# Reading mutations in a minibinder against an Sm domain-containing protein

The target is an Sm domain-containing protein from the TACK group.

Target sequence: MAALISRRFAEESVQFLGKKVSIETSDNKTYSGILTGFNERFDLILDNVDSQQIQKLMVNGHFVKEVKLLERPFDLKALSERLSRVFPGLVKIREDVGAIIVMDKIKVTESGIEEGSGLAATRVKAIYDEFLRESKN

Starting binder sequence: SEEAARRVKATLDPMERVHERLFRRASRARRAWLEGGSERGRRRYFALERQMAALYVEFMRVLDPWTASQ

Folding the sequences together gives this model.
């Protein structure tokens, strides 16, 4: 019988999706790639495994010892603070949808500017790009 | 303050509307130049680009003092 995943555990687990991970299997082998899916048993699907050797890997959850996140989590709060220094009082964070709203019309997410264009959006794009550059390992 | 931020936004919003109109005109000029081979389209496109750049400078002249006032 599969163990129930707590609500908090489920919420934390989805933060691995779409990110570069390293997995260790019971035979002490490691694989690294982009985690594109998993289920409650932690059967995993990885893409672009080991840089160029394996296009897609499915691993049975019974054989997974650990999964390491290799990318830094996107720090939405830190970006929001940076934007707030440029647009004081004009920035709102929407953690529930993973977004920052600037001047009630520009929507910024981990992926960049999702909504909005114009003068403010140009400035926001510059700040976002610099933030990404500084945040990469 | 929230009231001061609202006033700054009220100053910036009209600039965005002007920019949007310039951008639409620039887009038409760009198409005439690149798709239609129009030299007049090219000259108009770059003139509108200069106007949008000048507008961005004015936008920053409003925003920069607000940023510094905190």
């Amino acid at each position: 019988m599969a163990a129930l995943i707590s609500r908090r555990f489920a919420e934390e687990s989805v933060q691995f999706l779409g990110k570069k991970v390293s997995i260790e299997t019971s035979d002490n082998k490691t694989y690294s790639g982009i985690l594109t899916g998993f289920n409650e048993r932690f059967d995993l699907i990885l893409d672009n495994v080991d840089s160029q050797q394996i296009q897609k890997l499915m691993v049975n959850g019974h054989f997974v010892k650990e999964v390491k996140l290799l990318e830094r989590p996107f720090d939405l709060k830190a970006l929001s603070e940076r934007l707030s220094r440029v647009f004081p009082g004009l920035v709102k964070i929407r953690e529930d949808v993973g977004a920052i709203i600037v001047m009630d019309k520009i929507k910024v997410t981990e992926s960049g500017i999702e909504e909005g264009s114009g003068l403010a959006a140009t400035r926001v794009k510059a700040i976002y790009d610099e933030f990404l550059r500084e945040s990469k390992n | 303050s929230e009231e001061a931020a609202r006033r700054v936004k009220a100053t910036l919003d009209p600039m965005e509307r002007v920019h949007e109109r310039l951008f639409r005109r620039a887009s038409r000029a760009r198409r005439a130049w690149l798709e239609g081979g129009s030299e007049r389209g090219r000259r108009r496109y770059f003139a509108l680009e200069r106007q949008m750049a000048a507008l961005y400078v004015e936008f920053m002249r409003v925003l920069d003092p607000w940023t510094a006032s905190q």

Every structure here is computed, and every statement about binding is drawn from those predictions rather than from measurement.

## T67A

What happens when Thr67, in the binder's second helix, shrinks to alanine? The design ranks far higher than the start. Thr67 touches target Val86 and hydrogen-bonds to its backbone. Ala67 gives up that bond but rests against target Val86 and Pro88, while binder Tyr56 gains contact with target Arg123. A close fit seems to matter more here than the hydrogen bond. This design becomes the reference, on which further mutations are made and against which they are judged.

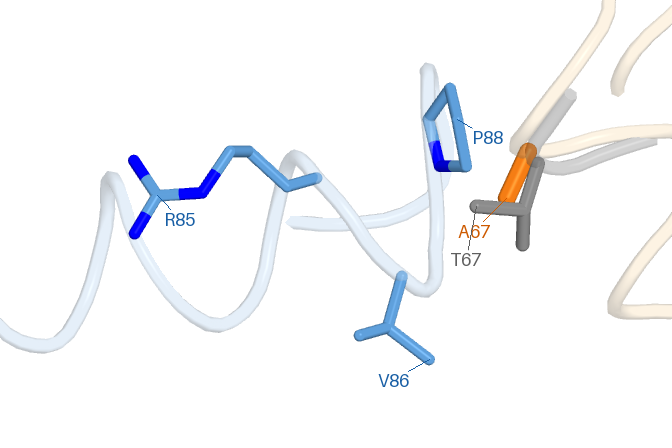
T67A beside target Arg85, Val86 and Pro88, with the old side chain gray, the new one orange and target residues blue. Dashes in these pictures mark polar contacts in a single prediction; the description keeps to bonds found in a majority of the models.

## E16D and L55E

Suppose Glu16 in the binder's first helix shortens to aspartate and Leu55 in the second becomes glutamate: what follows? Predicted affinity is far lower. Asp16 keeps the salt bridge to target Lys105 and the hydrogen bonds to the backbone of Leu119 and Ala120, but loses glutamate's packing. Glu55 only grazes target Leu119, which leucine lay against. A charge probably suits that nonpolar neighbor poorly, though the pair does not isolate either mutation.

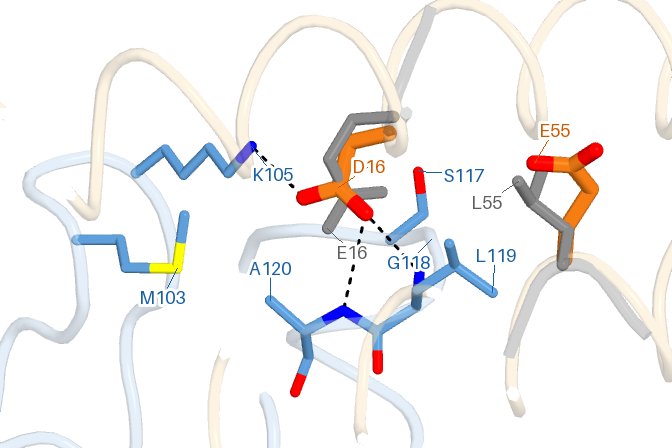
E16D and L55E with target Lys105, Gly118, Leu119 and Ala120.

## M60L and A67V

How does the second helix fare with leucine at 60 and valine at 67? The design scores below the reference. Leu60 meets target Arg123 as methionine did, but Val67 has no lasting hold on target Val86 or Pro88, and binder Trp66 loses its hydrogen bond to the Pro88 backbone. Valine branches close to the main chain, like threonine, and may be too bulky here.

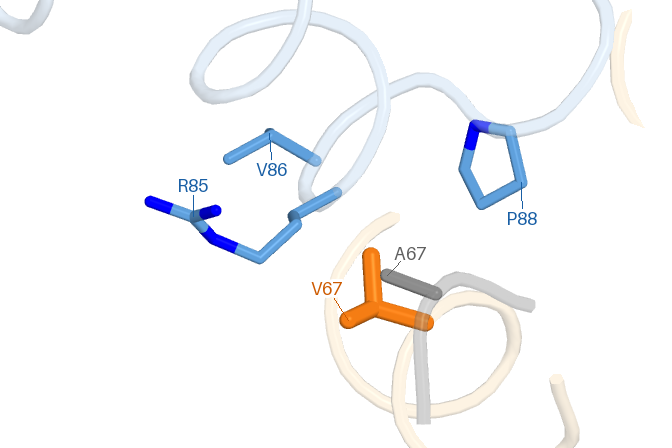
A67V with target Arg85, Val86 and Pro88.

## P14A and M60L

What if M60L comes instead with alanine for Pro14 in the first helix? Computed binding goes up, and both mutations join the reference. The contacts offer no clear explanation. Neither residue at binder position 14 steadily touches the target, and Leu60 now only brushes target Arg123. Binder Lys9 gains a salt bridge to target Asp104, while binder Ala5 and Tyr56 lose some packing. Removing a proline may steady the helix, but that is an inference.

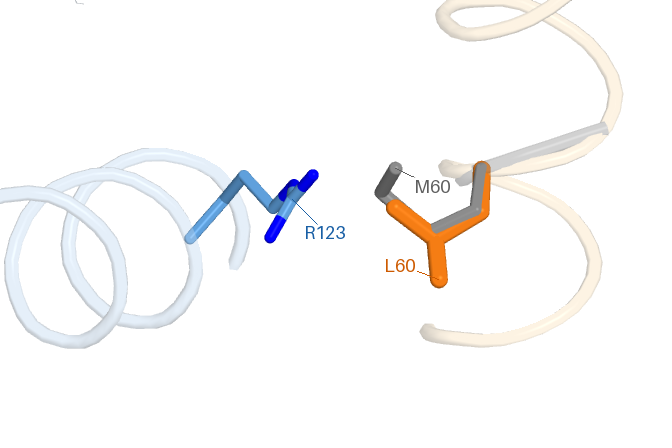
M60L beside target Arg123.

## E16M

What does methionine do in place of the binder's Glu16? It is expected to reduce affinity sharply. Met16 lies against target Met103, Leu119 and Ala120, but the hydrogen bonds to the backbone of Leu119 and Ala120 vanish. Those residues begin a target helix, where exposed backbone NH groups typically welcome a carboxylate. Nonpolar contact appears to be a poor substitute, even with a new salt bridge from binder Asp64 to target Arg123.

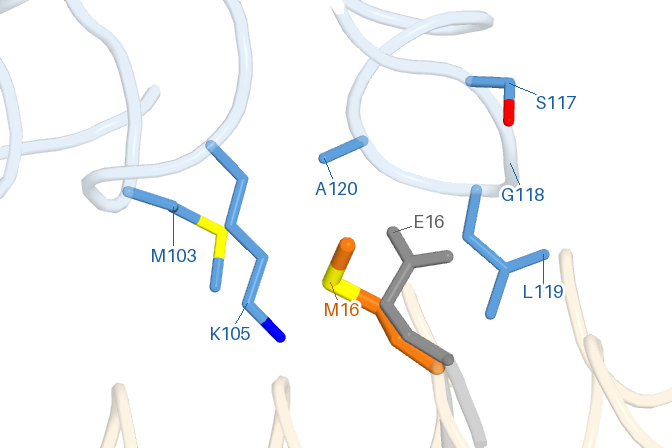
E16M among target Met103, Lys105, Leu119 and Ala120.

## P65G and W66Y

Where does a design land with glycine at 65 and tyrosine at 66, late in the second helix? It ranks higher and becomes the reference. Tyr66 does what tryptophan did, leaning on target Pro88 and hydrogen-bonding to its backbone, while position 65 makes no stable contact before or after. Binder Leu60 settles onto target Arg123, and binder Lys9 loses its salt bridge. Replacing proline may relax the helix, but neither mutation can be credited alone.

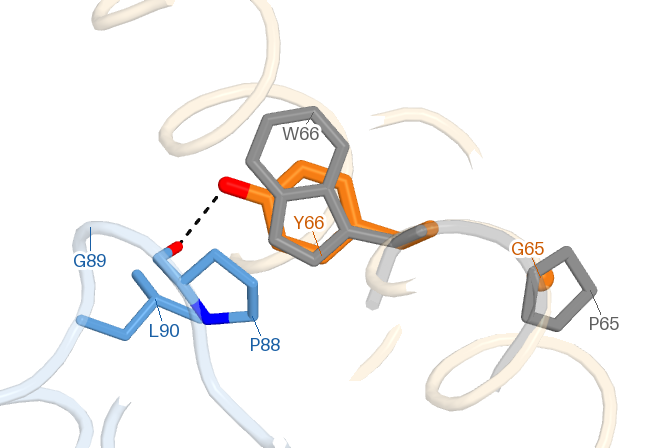
W66Y and P65G with target Pro88, Gly89 and Leu90.

## K9N and A67V

What comes of pairing asparagine at 9, in the first helix, with valine at 67? Predicted affinity is lower. The long Lys9 side chain reaches target Leu90, Met103 and Asp104, whereas Asn9 reaches only Leu90. Val67 this time keeps alanine's contacts with target Val86 and Pro88. The shorter reach at 9 is a plausible cost, though valine may contribute.

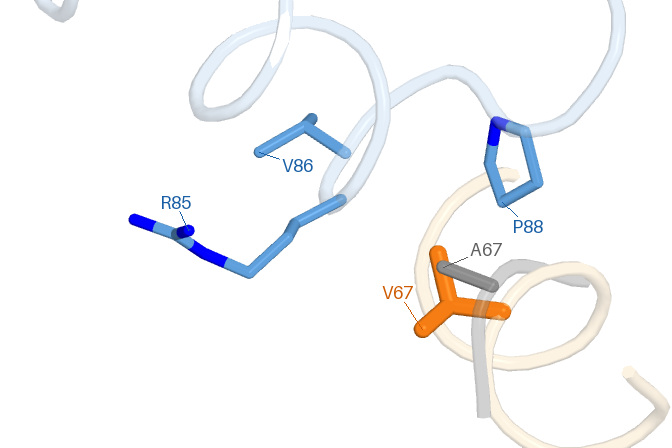
A67V near target Arg85, Val86 and Pro88.

## A5R and E16D

How about arginine at 5 and aspartate at 16, both in the first helix? The design ranks about level with the reference, which stays in place. Arg5 lies against target Gly89 and Leu90, which alanine hardly reached. Asp16 keeps the hydrogen bond to the backbone of target Leu119, loses that to Ala120 and forms a salt bridge with Lys105. The shorter acid seems tolerable, although a gain and a loss could be cancelling.

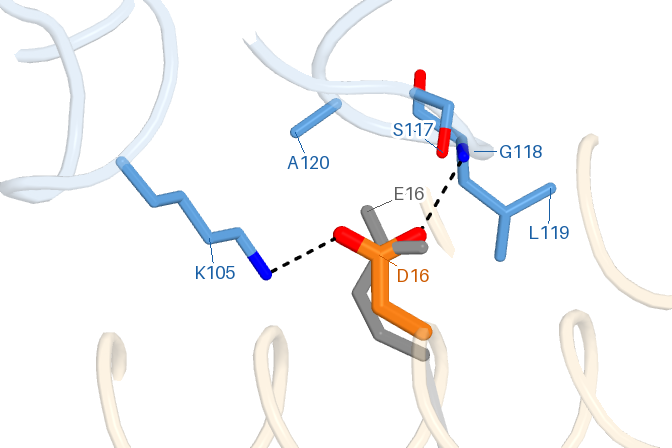
E16D with target Lys105, Gly118, Leu119 and Ala120.

## E16L and L60F

What happens with leucine at binder position 16 and phenylalanine at 60? Computed binding goes down steeply. Leu16 touches target Lys105 and Leu119 but cannot make glutamate's hydrogen bonds. Phe60 keeps contact with target Arg123 and adds Leu119, while binder Leu55 and Tyr56 come away from target Leu119 and Thr122, respectively. Given E16M, the missing carboxylate is the likelier cause, though the larger ring may also disturb its neighbors.

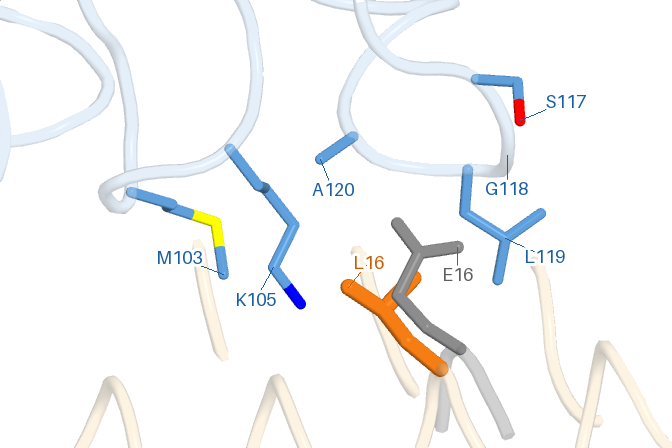
E16L beside target Met103, Lys105, Leu119 and Ala120.

## F59V

And if Phe59, in the binder's second helix, becomes valine? The design scores far below the reference. The ring spans target Leu119 and Ala120, while valine reaches only Leu119. Binder Glu16 also loses its packing against Leu119 and its hydrogen bond to Ala120. This single mutation suggests that the ring both covers a nonpolar patch and helps keep the glutamate seated.

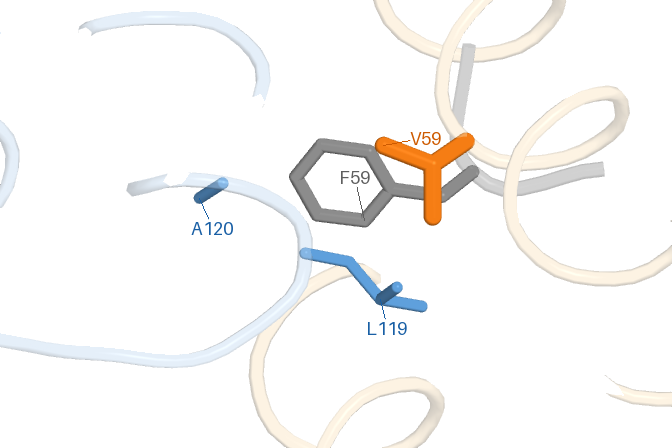
F59V with target Leu119 and Ala120.

## K9Y and E16I

How do tyrosine at 9 and isoleucine at 16 fare together? The design ranks far lower. Tyr9 keeps contact with target Leu90 and Met103 and trades Asp104 for Lys105, to which it hydrogen-bonds. Ile16 touches target Met103, Lys105 and Leu119, but glutamate's bonds to the backbone are gone. Whatever tyrosine adds apparently cannot cover that loss.

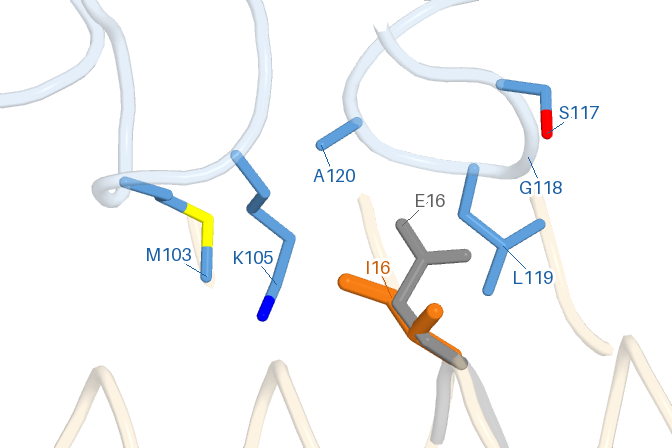
E16I among target Met103, Lys105, Leu119 and Ala120.

## L12V and E16V

What if valine replaces both Leu12 and Glu16 in the binder's first helix? Predicted affinity is much lower. Val12 still meets target Met103, though binder Lys9 slips off target Leu90. Val16 retains only packing against target Leu119, without hydrogen bonds. The effect of L12V cannot be separated, but the result matches the other nonpolar replacements at 16.

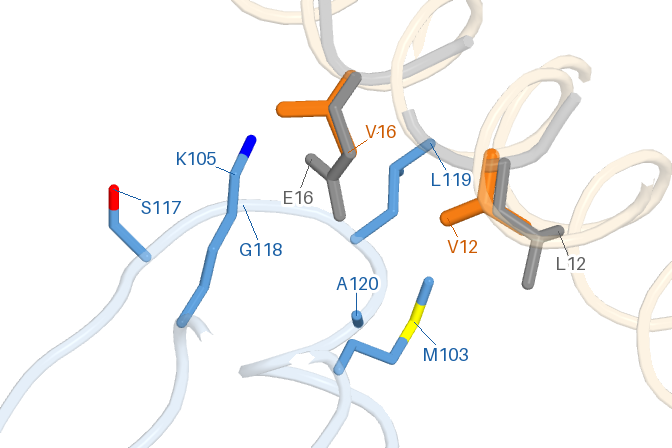
E16V and L12V with target Met103, Gly118, Leu119 and Ala120.

## F59V and Q70M

What results when F59V is joined by methionine in place of Gln70, at the binder's tail? The pair is expected to reduce affinity greatly. Met70 rests on target Pro88 just as glutamine did. Val59 again falls short of target Ala120, and binder Glu16 loses the same contacts as with F59V alone, which seems enough to account for the drop.

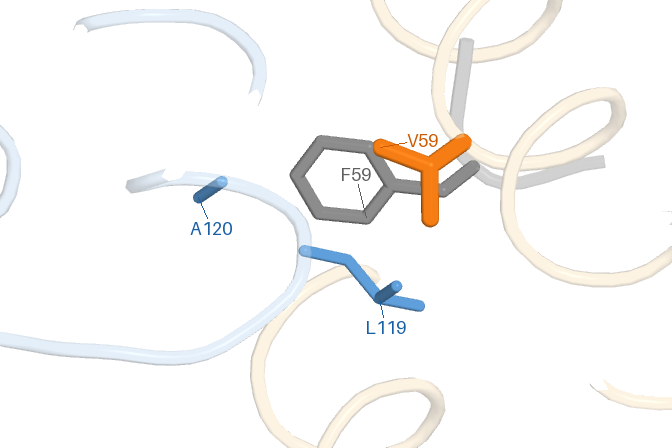
F59V beside target Leu119 and Ala120.

## E16D and H19D

Where do aspartates at both 16 and 19, in the first helix, leave the design? Computed binding is essentially unchanged, and neither mutation is kept. Asp16 preserves the hydrogen bonds to the backbone of target Leu119 and Ala120 and adds a salt bridge to Lys105. Asp19 touches target Leu119 as histidine did. With aspartate again tolerated at 16, L55E looks the likelier cause of the earlier fall with E16D.

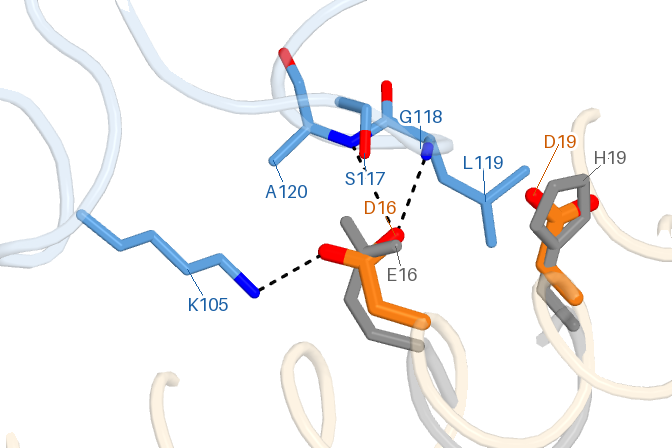
E16D and H19D near target Lys105, Gly118, Leu119 and Ala120.

## F59Y and Y66W

What about exchanging aromatics, with tyrosine at 59 and tryptophan back at 66? The design scores below the reference. Position 59 still covers target Leu119 and Ala120, and 66 still touches and hydrogen-bonds to target Pro88, so the contacts do not explain it. The added hydroxyl at 59 may be awkward to bury, or tyrosine may fit better at 66.

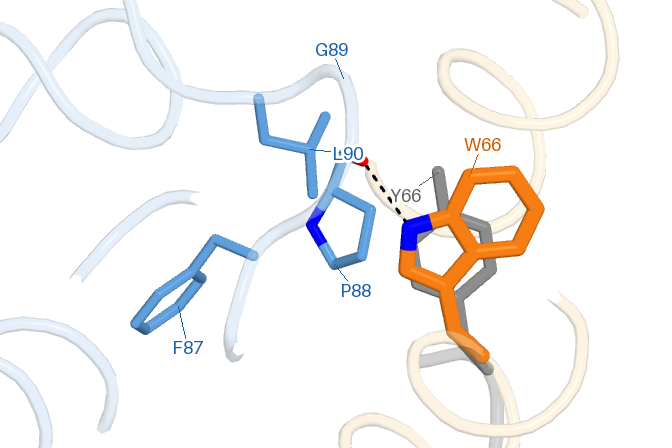
Y66W with target Phe87, Pro88, Gly89 and Leu90.

## F59W and A67V

How does the binder respond to larger side chains, tryptophan at 59 and valine at 67? It ranks lower. Trp59 extends beyond target Leu119 and Ala120 to Phe87 and Arg123, and binder Glu16 gains a salt bridge to target Lys105, but binder Leu55 loses its contact with Leu119. Val67 keeps alanine's partners. Crowding at either position could be responsible, and every design carrying Val67 has scored below its reference, always alongside another mutation.

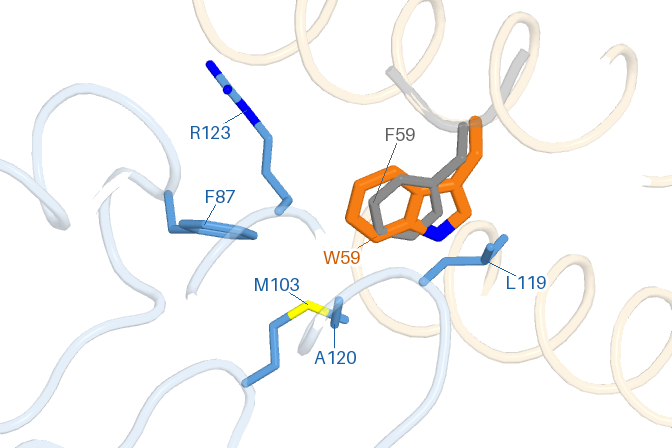
F59W among target Phe87, Met103, Leu119, Ala120 and Arg123.

## L63K

What does lysine do in place of Leu63, in the binder's second helix? Predicted affinity is far lower. Leucine nestles against target Val86 and Phe87, whereas the lysine variant cannot be placed reliably on the target, so its contacts are unknown. A reasonable inference is that this nonpolar patch does not accommodate a charge.

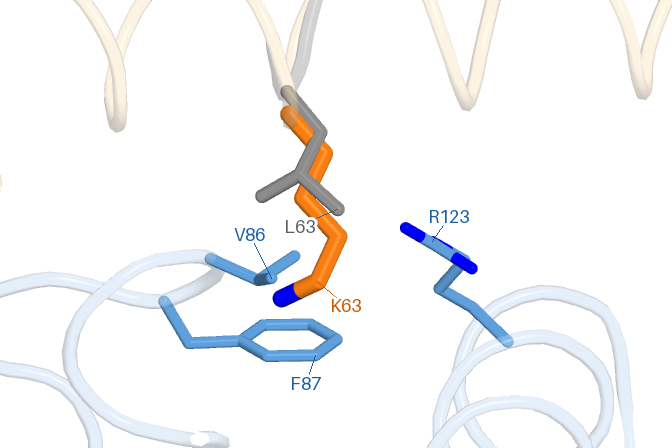
L63K laid onto the reference's pose, with target Val86, Phe87 and Arg123.

## The overall best design and what the target favors

The best design carries P14A, M60L, P65G, W66Y and T67A. It ranks far above the start, and its interface is predicted with confidence.

Final binder sequence: SEEAARRVKATLDAMERVHERLFRRASRARRAWLEGGSERGRRRYFALERQMAALYVEFLRVLDGYAASQ

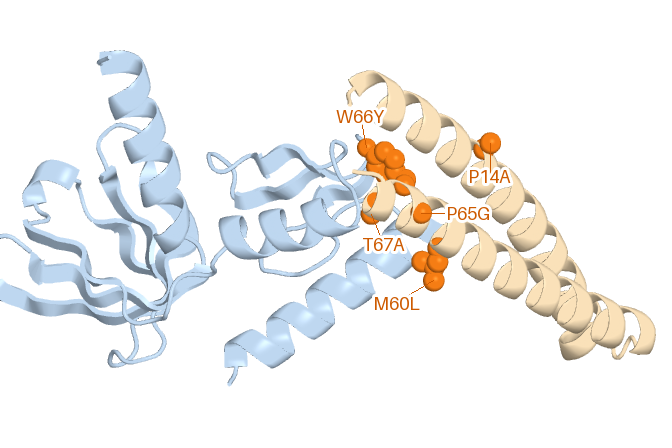
The whole final complex, with the target pale blue, the binder pale orange and side chains that differ from the start as orange spheres.

What, then, does this target want? The predictions favor a carboxylate at binder position 16, hydrogen-bonded to the backbone of target Leu119 and Ala120. Glutamate serves, and aspartate appears tolerable. Beside it they favor phenylalanine at 59, with binder His19, Leu55 and Tyr56 also surrounding target Leu119.

Along target Val86, Phe87 and Pro88, the predictions favor leucine at binder position 63 and a small alanine at 67, with binder Tyr66 bonding to the Pro88 backbone. Binder Lys9 and Leu12 cover target Met103, binder Asp13 pairs with target Lys105, and binder Leu60 and Gln70 meet target Arg123 and Pro88, respectively, though the separate worth of these contacts is untested. Designs that replace the binder's helical prolines at 14 and 65 also rank higher, each with a companion mutation.

The predictions argue most clearly against a nonpolar residue at binder position 16, a side chain as small as valine at 59, and lysine at 63. More tentatively, they disfavor a charge at 55, a larger ring at 59, and a side chain branched near the backbone at 67.